Designing a nanobody against a Janibacter RNA methyltransferase

The target is an RNA methyltransferase from Janibacter, or possibly one domain of it: MAIDEQLADRVRDALFARGIEWEERRMFGALIFLVGGSILMGVRGGGGLLVRVDPQEGERLLADAGRYYARVADMGGRGMGPSWLDVSPDAVEDETGLAHWIEACLRRAP

The starting binder is a nanobody, numbered sequentially along its chain: QVQLVETGGGLVQAGGSLRLSCVASGGTSGLPINGWFRQAPGKERDFVAGINLNPGITYYQDSVKGRFTISRDNAKNTVYLQMNSLKPEDTAVYYCKALLLLNRVTGSLLYVWGRGTLVTVSS

Structure prediction before any mutation:
Amino acid sequence: MAIDEQLADRVRDALFARGIEWEERRMFGALIFLVGGSILMGVRGGGGLLVRVDPQEGERLLADAGRYYARVADMGGRGMGPSWLDVSPDAVEDETGLAHWIEACLRRAP
Amino acid sequence: QVQLVETGGGLVQAGGSLRLSCVASGGTSGLPINGWFRQAPGKERDFVAGINLNPGITYYQDSVKGRFTISRDNAKNTVYLQMNSLKPEDTAVYYCKALLLLNRVTGSLLYVWGRGTLVTVSS
């Protein structure tokens, strides 16, 4: 499994600068970042993100998918709903895009 | 062996300003991550401000937003905290923090803390 280590380092940098403690696990074909024991997001091998967002926010983001470069996550399962999104590498090419997705994940209620 | 040293603390009247510095030494140039925390007597260490390594996006605790500014000089391995409009509630020992090591096998993080610098804001 070829994790995008540069993207992973960018996520680490962003979480640490926010004063957030996290853990990492390899699962679901990604490097998963956990905060407070809950999945925050994952870095995929192709340079994109697996993100976990509030369902209502996920609905909104998917309705404007071309703007946000996001789609319902392909995890081989059914009923993923709008909470689990695959975010393309283009969406996180710059730090503004990465920050947007990190903050979307952080806004999800515990 | 990375060491962090904070300077710039002291006694100041409410409404005043201080500039804190955190200097890293004993390691490779450029710490990847720095942030400021503070600990008031009898309380736990709280996040104050952080700045990411690249490109330098800043983050602040709500209570200091608009009054405090974090910045970094990579050439000097130094991170600053400019504190304006100080209030008695800002009285604390201020610490800087850097990530020393990520154990990629266990996912565990090892941090280094500075020794702290006392800021006292009198009314």
């Amino acid at each position: 499994m070829a994790i995008d280590e540069q993207l992973a380092d960018r996520v680490r940098d962003a979480l640490f600068a926010r004063g957030i403690e996290w853990e990492e696990r390899r699962m679901f074909g990604a490097l998963i970042f956990l905060v407070g024991g809950s999945i925050l997001m994952g870095v995929r091998g192709g340079g994109g993100l697996l993100v976990r967002v509030d369902p209502q926010e996920g609905e909104r983001l998917l309705a404007d998918a071309g703007r946000y470069y996001a789609r319902v996550a392909d995890m081989g399962g059914r009923g993923m709903g709008p909470s689990w999104l695959d975010v393309s590498p283009d969406a996180v090419e710059d730090e503004t895009g990465l920050a947007h997705w990190i903050e979307a994940c952080l806004r999800r209620a515990p | 062996q990375v060491q962090l040293v904070e300077t710039g603390g002291g006694l100041v009247q409410a409404g005043g300003s201080l500039r804190l510095s955190c200097v890293a030494s004993g390691g490779t140039s450029g710490l990847p991550i720095n942030g400021w925390f503070r600990q008031a007597p009898g309380k736990e260490r709280d996040f104050v401000a952080g700045i990411n390594l690249n490109p330098g996006i800043t983050y602040y605790q709500d209570s200091v937003k608009g009054r405090f500014t974090i910045s970094r000089d990579n050439a000097k391995n130094t991170v600053y905290l400019q504190m304006n409009s100080l209030k008695p509630e800002d009285t604390a020992v201020y610490y800087c923090k850097a990530l020393l090591l990520l154990n990629r096998v266990t996912g565990s993080l090892l941090y280094v803390w500075g020794r702290g610098t006392l800021v006292t804001v009198s009314s």

All structures and effects described here are computed predictions that have not been checked by measurement.

The first trial changes Leu31 to Ile in the binder's CDR1, and predicted binding is essentially unchanged. Neither side chain makes lasting contact with the target, so there is probably little for the swap to alter, although binder Lys97 loses contact with target Phe16. The starting design remains the parent sequence, the best so far and the basis for the next mutation.

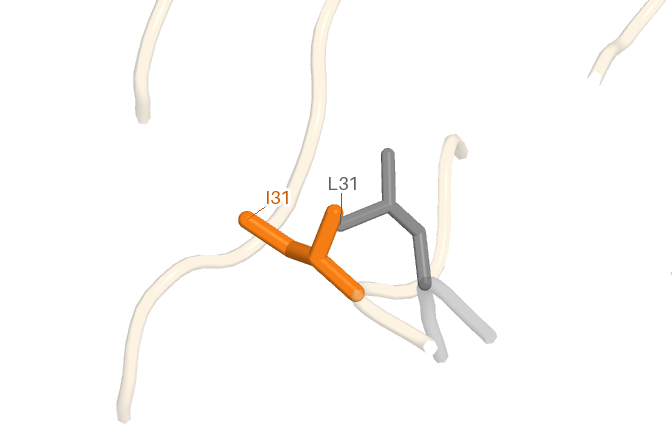
Leu31 to Ile, with the old binder overlaid on the new pose and no target residue near enough to draw; close-ups show old side chains in gray, new ones in orange and target residues in blue. Dashes in these pictures mark polar contacts in a single prediction; the description keeps to bonds found in a majority of the models.

Mutating Gly107 to Glu in CDR3 reduces predicted binding. The glycine grazes target Glu23 and Glu24, whereas the variant cannot be placed reliably. A new carboxylate beside these acidic residues may be repelled, or the loop may need glycine's flexibility. Gly107 stays.

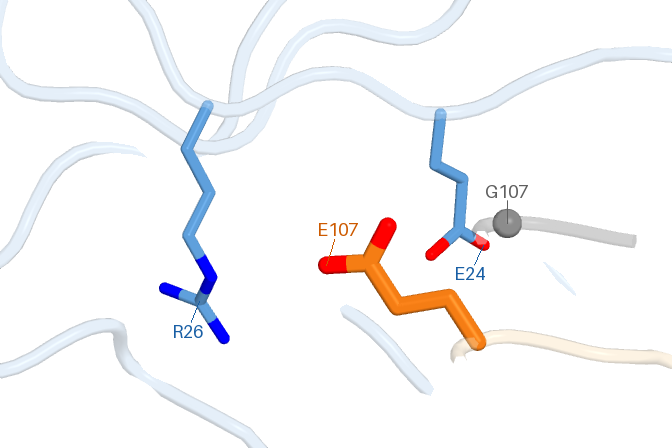
Gly107 to Glu, overlaid on the earlier pose, with target Glu24 and Arg26.

With Tyr111 to Lys in CDR3, predicted binding stays about level. The tyrosine lies against target Phe16, while the lysine rests on target Trp22 and hydrogen bonds to its backbone. Binder Leu99 and Val105 gain contacts as Asn54 and Leu102 lose some, and these exchanges may cancel. The mutation is not kept.

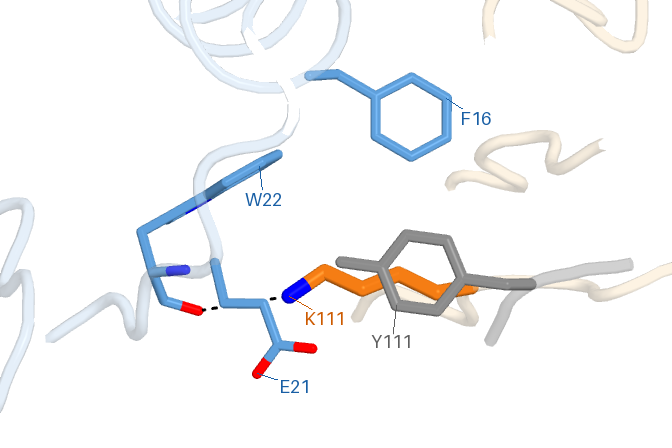
Tyr111 to Lys, with target Phe16, Glu21 and Trp22.

Leu101 to Ile, also in CDR3, greatly improves predicted binding. The leucine has no stable contact, and the isoleucine only brushes target Arg12, which binder Leu102 no longer touches. More happens elsewhere: binder Phe37 meets target Gly19, Lys97 meets Glu21, and Leu99 meets Trp22. Isoleucine branches next to the backbone and may favor a CDR3 shape that fits this target loop. The variant becomes the parent sequence.

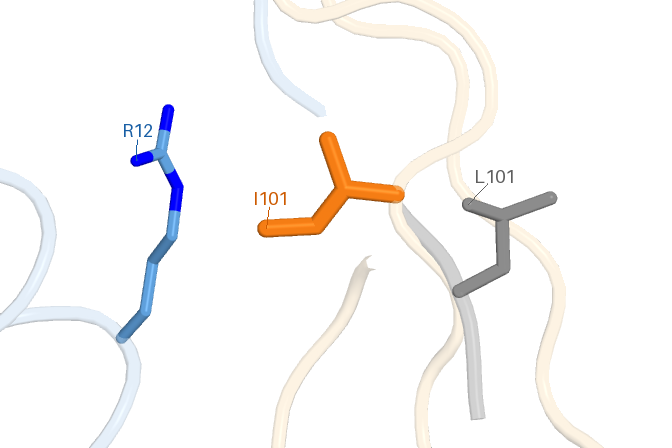
Leu101 to Ile, with target Arg12.

The next trial combines Asn52 to Arg in CDR2 with Val105 to Arg in CDR3, and predicted binding improves. Asn52 simply touches target Asp13, whereas Arg52 forms salt bridges with Asp9 and Asp13, a turn apart on a target helix. Arg105 makes no lasting contact, giving up the valine's backbone hydrogen bond to target Arg26. The binder also shifts: its Ile33 reaches target Arg12, Phe37 and Phe47 meet target Phe16, and Phe47 leaves target Arg18 and Gly19. Charge pairing is a plausible explanation, but neither mutation is tested alone. Both enter the parent sequence.

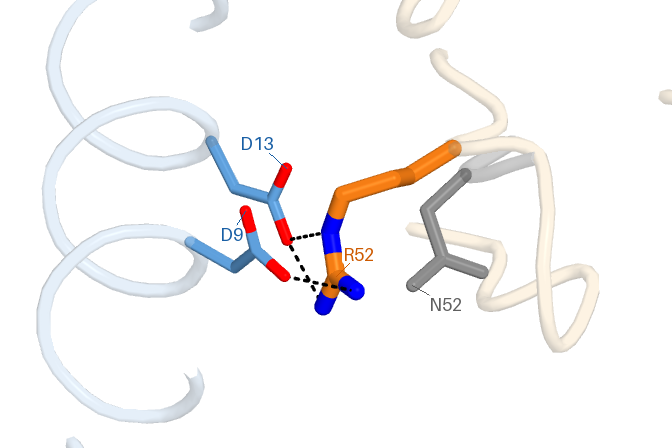
Asn52 to Arg, with the old binder overlaid on the new pose, beside target Asp9 and Asp13.

Changing Arg104 to Thr in CDR3 makes no appreciable difference to predicted binding. In the starting design this arginine pairs with target Glu5 and Asp9, but in the current parent it only sits near the like-charged target Arg12. Threonine removes that apparent repulsion and lightly touches target Arg26, evidently to little effect. Arg104 is retained.

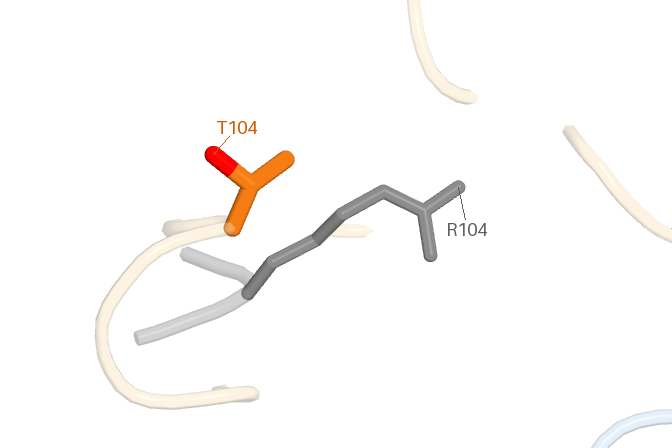
Arg104 to Thr, with no target residue close enough to draw.

After Asn103 to Asp in CDR3, predicted binding is about the same. Neither residue holds a contact with the target, which may be why the added charge is tolerated. Binder Trp113 gains a hydrogen bond to target Glu21 without evident benefit, and the parent sequence stands.

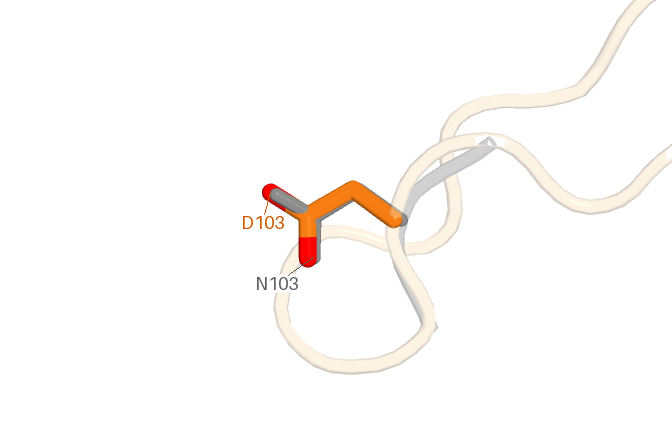
Asn103 to Asp, with no target residue within drawing range.

Ile57 to Ser in CDR2 sharply reduces predicted binding. The isoleucine skims target Asp13, the serine has no lasting contact, and binder Tyr59 loses touch with target Ala17. These small changes do not explain so large an effect. Perhaps the bulky, nonpolar side chain supports CDR2 itself. Ile57 stays.

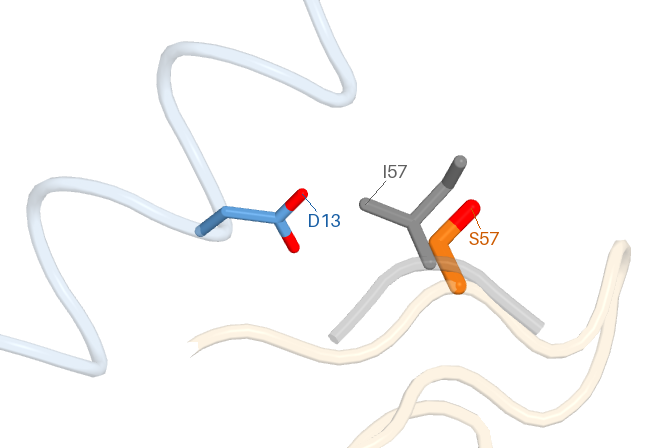
Ile57 to Ser, with target Asp13.

When Lys97 is changed to His at the base of CDR3, predicted binding is reduced. Lysine lies against target Phe16 and Glu21 and forms a salt bridge with the glutamate. Histidine, shorter and mostly neutral, keeps only the Phe16 contact. The lost charge pair is a likely cause, and the mutation is dropped.

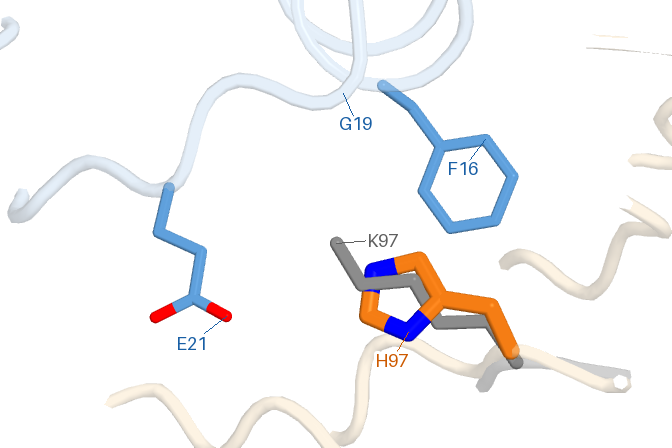
Lys97 to His, with target Phe16, Gly19 and Glu21.

Tyr111 to Lys is tried again, now on the current parent sequence, and predicted binding is greatly reduced. Here the tyrosine lies against target Glu21 and Trp22 and hydrogen bonds to the Trp22 backbone. Lysine keeps the Trp22 interactions and adds a salt bridge to Glu21, while binder Phe47 loses target Phe16. The ring may fit this pose in a way that a new charge pair cannot replace. A mutation that is neutral in one background can thus be costly in another. Tyr111 is kept.

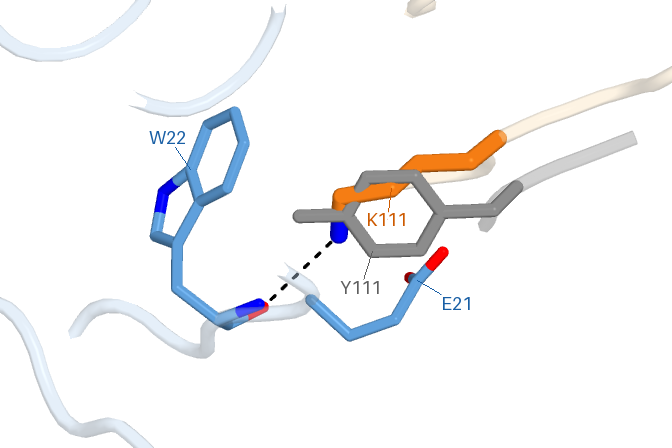
Tyr111 to Lys, with target Glu21 and Trp22.

Making Lys97 to Leu and Leu99 to Gly together in CDR3 brings a large reduction in predicted binding, and the model finds no dependable binding arrangement. Leucine cannot form the lysine's salt bridge to target Glu21, and glycine has no side chain to cover target Trp22. Either loss could be responsible, and neither mutation is carried forward.

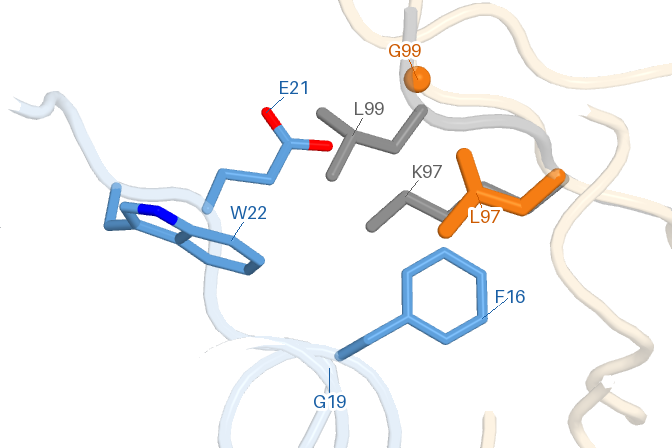
Lys97 to Leu and Leu99 to Gly, overlaid on the earlier pose, with target Phe16, Gly19, Glu21 and Trp22.

Pairing Tyr59 to His in CDR2 with Lys97 to Arg strongly reduces predicted binding. Tyr59 touches target Asp13 and Ala17, whereas His59 touches Ala17 and Arg18. Arg97 preserves the Glu21 salt bridge and adds a hydrogen bond to the target's Phe16 backbone. The binder shifts, however, and despite gains elsewhere its Ile33 and Phe37 both leave target Phe16. Disturbed packing around that ring may be the cost, though it cannot be assigned to either mutation. Both are discarded.

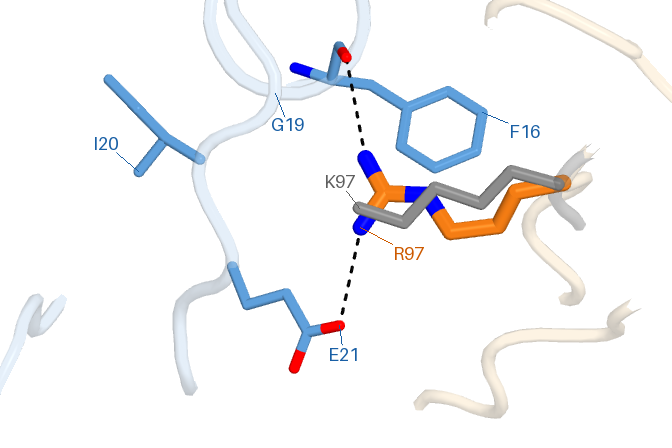
Lys97 to Arg, with target Phe16, Gly19, Ile20 and Glu21.

With Leu99 to Arg, predicted binding falls steeply. The leucine rests against target Trp22, and the variant has no reliable placement on the target. A long, charged side chain probably fits poorly in this nonpolar spot. Leu99 stays.

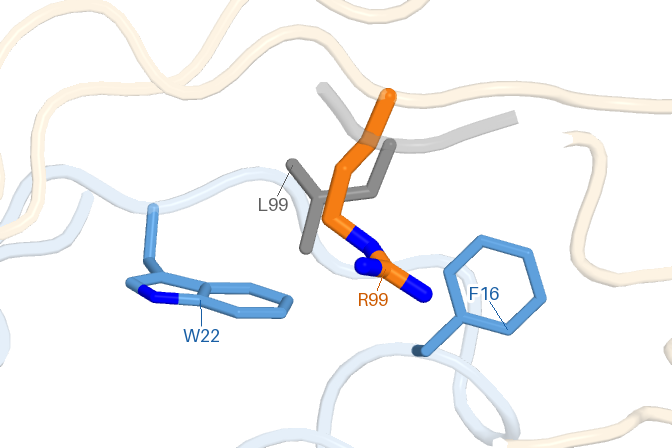
Leu99 to Arg, overlaid on the earlier pose, with target Phe16 and Trp22.

Leu99 to Glu tests the opposite charge, and predicted binding is again much reduced. The leucine's contact with target Trp22 gives way to an uncertain pose. Since both charges fare badly, the likely requirement is a hydrophobic side chain that can be buried against the tryptophan. The parent keeps its leucine.

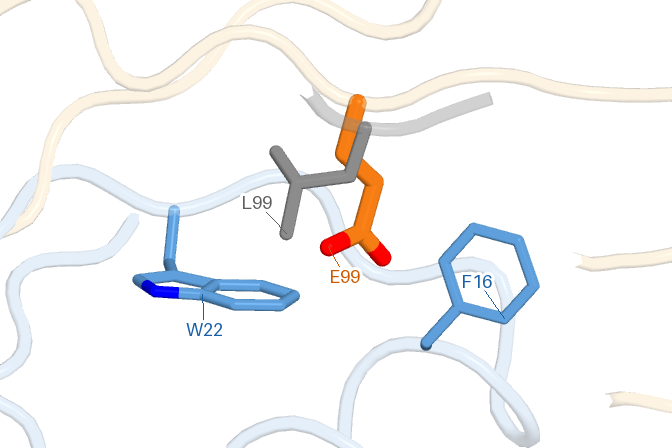
Leu99 to Glu, overlaid on the earlier pose, with target Phe16 and Trp22.

Mutating Ile33 to Tyr in CDR1 reduces predicted binding by a wide margin. Both residues touch target Arg12 and Phe16, and tyrosine adds a hydrogen bond to target Asp13. Binder Trp113 also bonds to target Glu21, but binder Phe47 loses Phe16. The larger ring may crowd the packing around the target helix, outweighing the new bonds. Ile33 is retained.

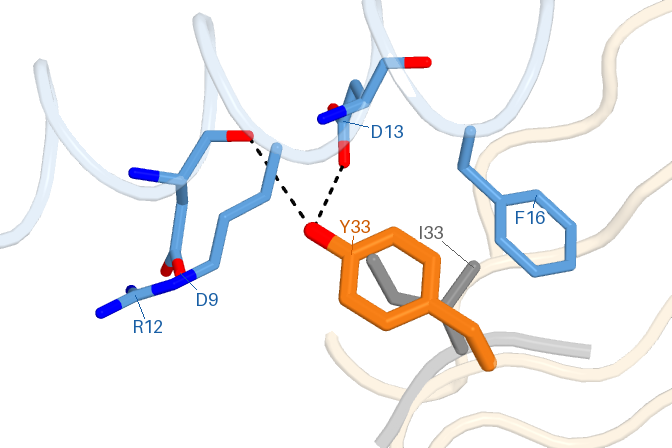
Ile33 to Tyr, with target Asp9, Arg12, Asp13 and Phe16.

For Leu109 to Phe in CDR3, predicted binding is far weaker. Both side chains lie against target Trp22 and Glu24, and the only contact lost is between binder Tyr59 and target Ala17. The contacts leave the result largely unexplained, though the rigid ring may be too bulky here. The mutation is set aside.

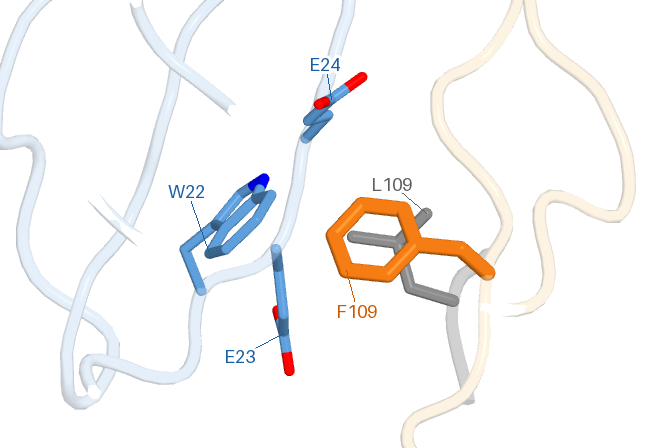
Leu109 to Phe, with target Trp22, Glu23 and Glu24.

Asn34 to Ile in CDR1 improves predicted binding. Each residue makes only glancing contact with target Phe16, but a nonpolar side chain may suit the ring's surroundings better than an amide. Binder Ile33 moves from target Arg12 to Asp13, Ile101 settles against Arg12, and Trp113 hydrogen bonds to Glu21. Binder Tyr59 loses target Ala17 here too, so that contact seems dispensable. This variant becomes the parent sequence.

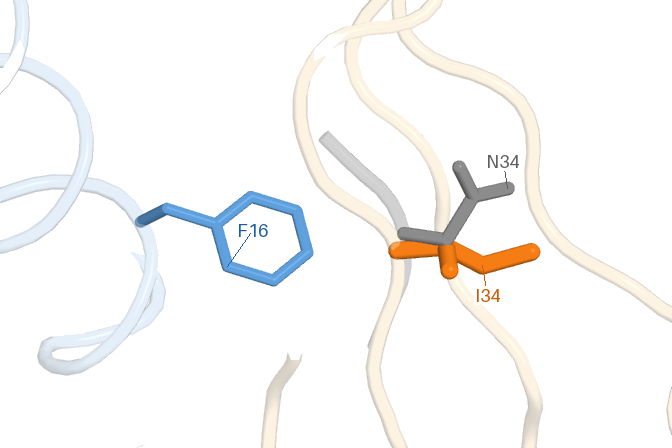
Asn34 to Ile, with target Phe16.

Combining Arg52 to Tyr with Ile101 to Asp greatly reduces predicted binding and leaves the binder's placement uncertain. Tyrosine cannot form the arginine's salt bridges to target Asp9 and Asp13. Aspartate could in principle pair with target Arg12, but it removes the isoleucine's nonpolar contact there. The two effects cannot be separated, and neither mutation is kept.

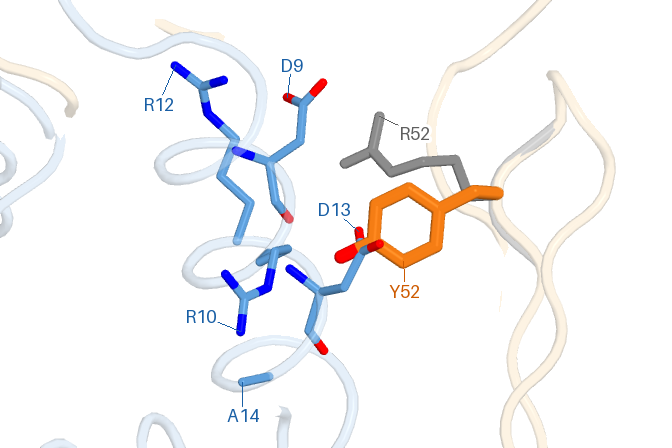
Arg52 to Tyr, overlaid on the earlier pose, with target Asp9, Arg12 and Asp13 among the residues drawn.

The best design overall carries Asn34 to Ile, Asn52 to Arg, Leu101 to Ile and Val105 to Arg. Its interface is modelled with confidence, and its predicted binding is greatly improved over the start.

Its sequence is: QVQLVETGGGLVQAGGSLRLSCVASGGTSGLPIIGWFRQAPGKERDFVAGIRLNPGITYYQDSVKGRFTISRDNAKNTVYLQMNSLKPEDTAVYYCKALLILNRRTGSLLYVWGRGTLVTVSS

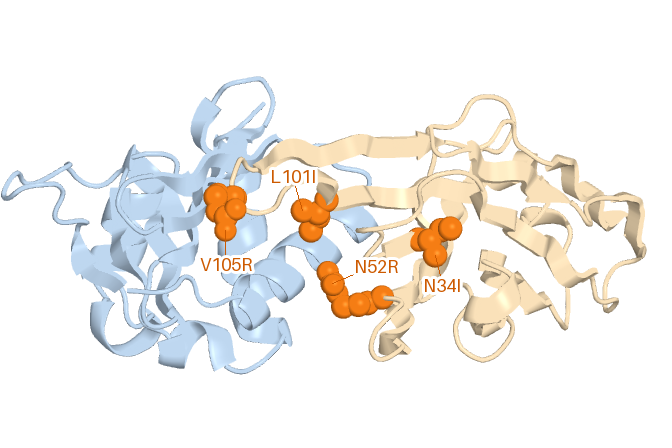
The final complex, with the target in pale blue, the binder in pale orange and side chains that differ from the start as orange spheres.

For this target, the predictions favor a binder that covers Phe16 and Trp22 with hydrophobic side chains and meets the nearby acidic residues with well-placed positive charges. Binder Ile33, Phe37, Phe47 and Leu99 surround target Phe16, with Ile34 favored over asparagine at the edge. Binder Leu99, Leu109 and the aromatic Tyr111 cover target Trp22. Binder Lys97 pairs with target Glu21, and Arg52 with Asp9 and Asp13, while Tyr59 hydrogen bonds to Asp13. Isoleucine is preferred at binder positions 57 and 101, possibly for the loop shapes it supports. Binder Arg104 pairs with target Glu5 and Asp9 in the final model, though threonine serves about equally well in an earlier parent.

The predictions disfavor either charge at binder position 99, larger rings at 33 and 109, serine at 57, histidine at 97, glutamate at 107 and, in the later pose, lysine at 111. They also suggest that an extra hydrogen bond or salt bridge is a poor trade if it disturbs the packing around target Phe16.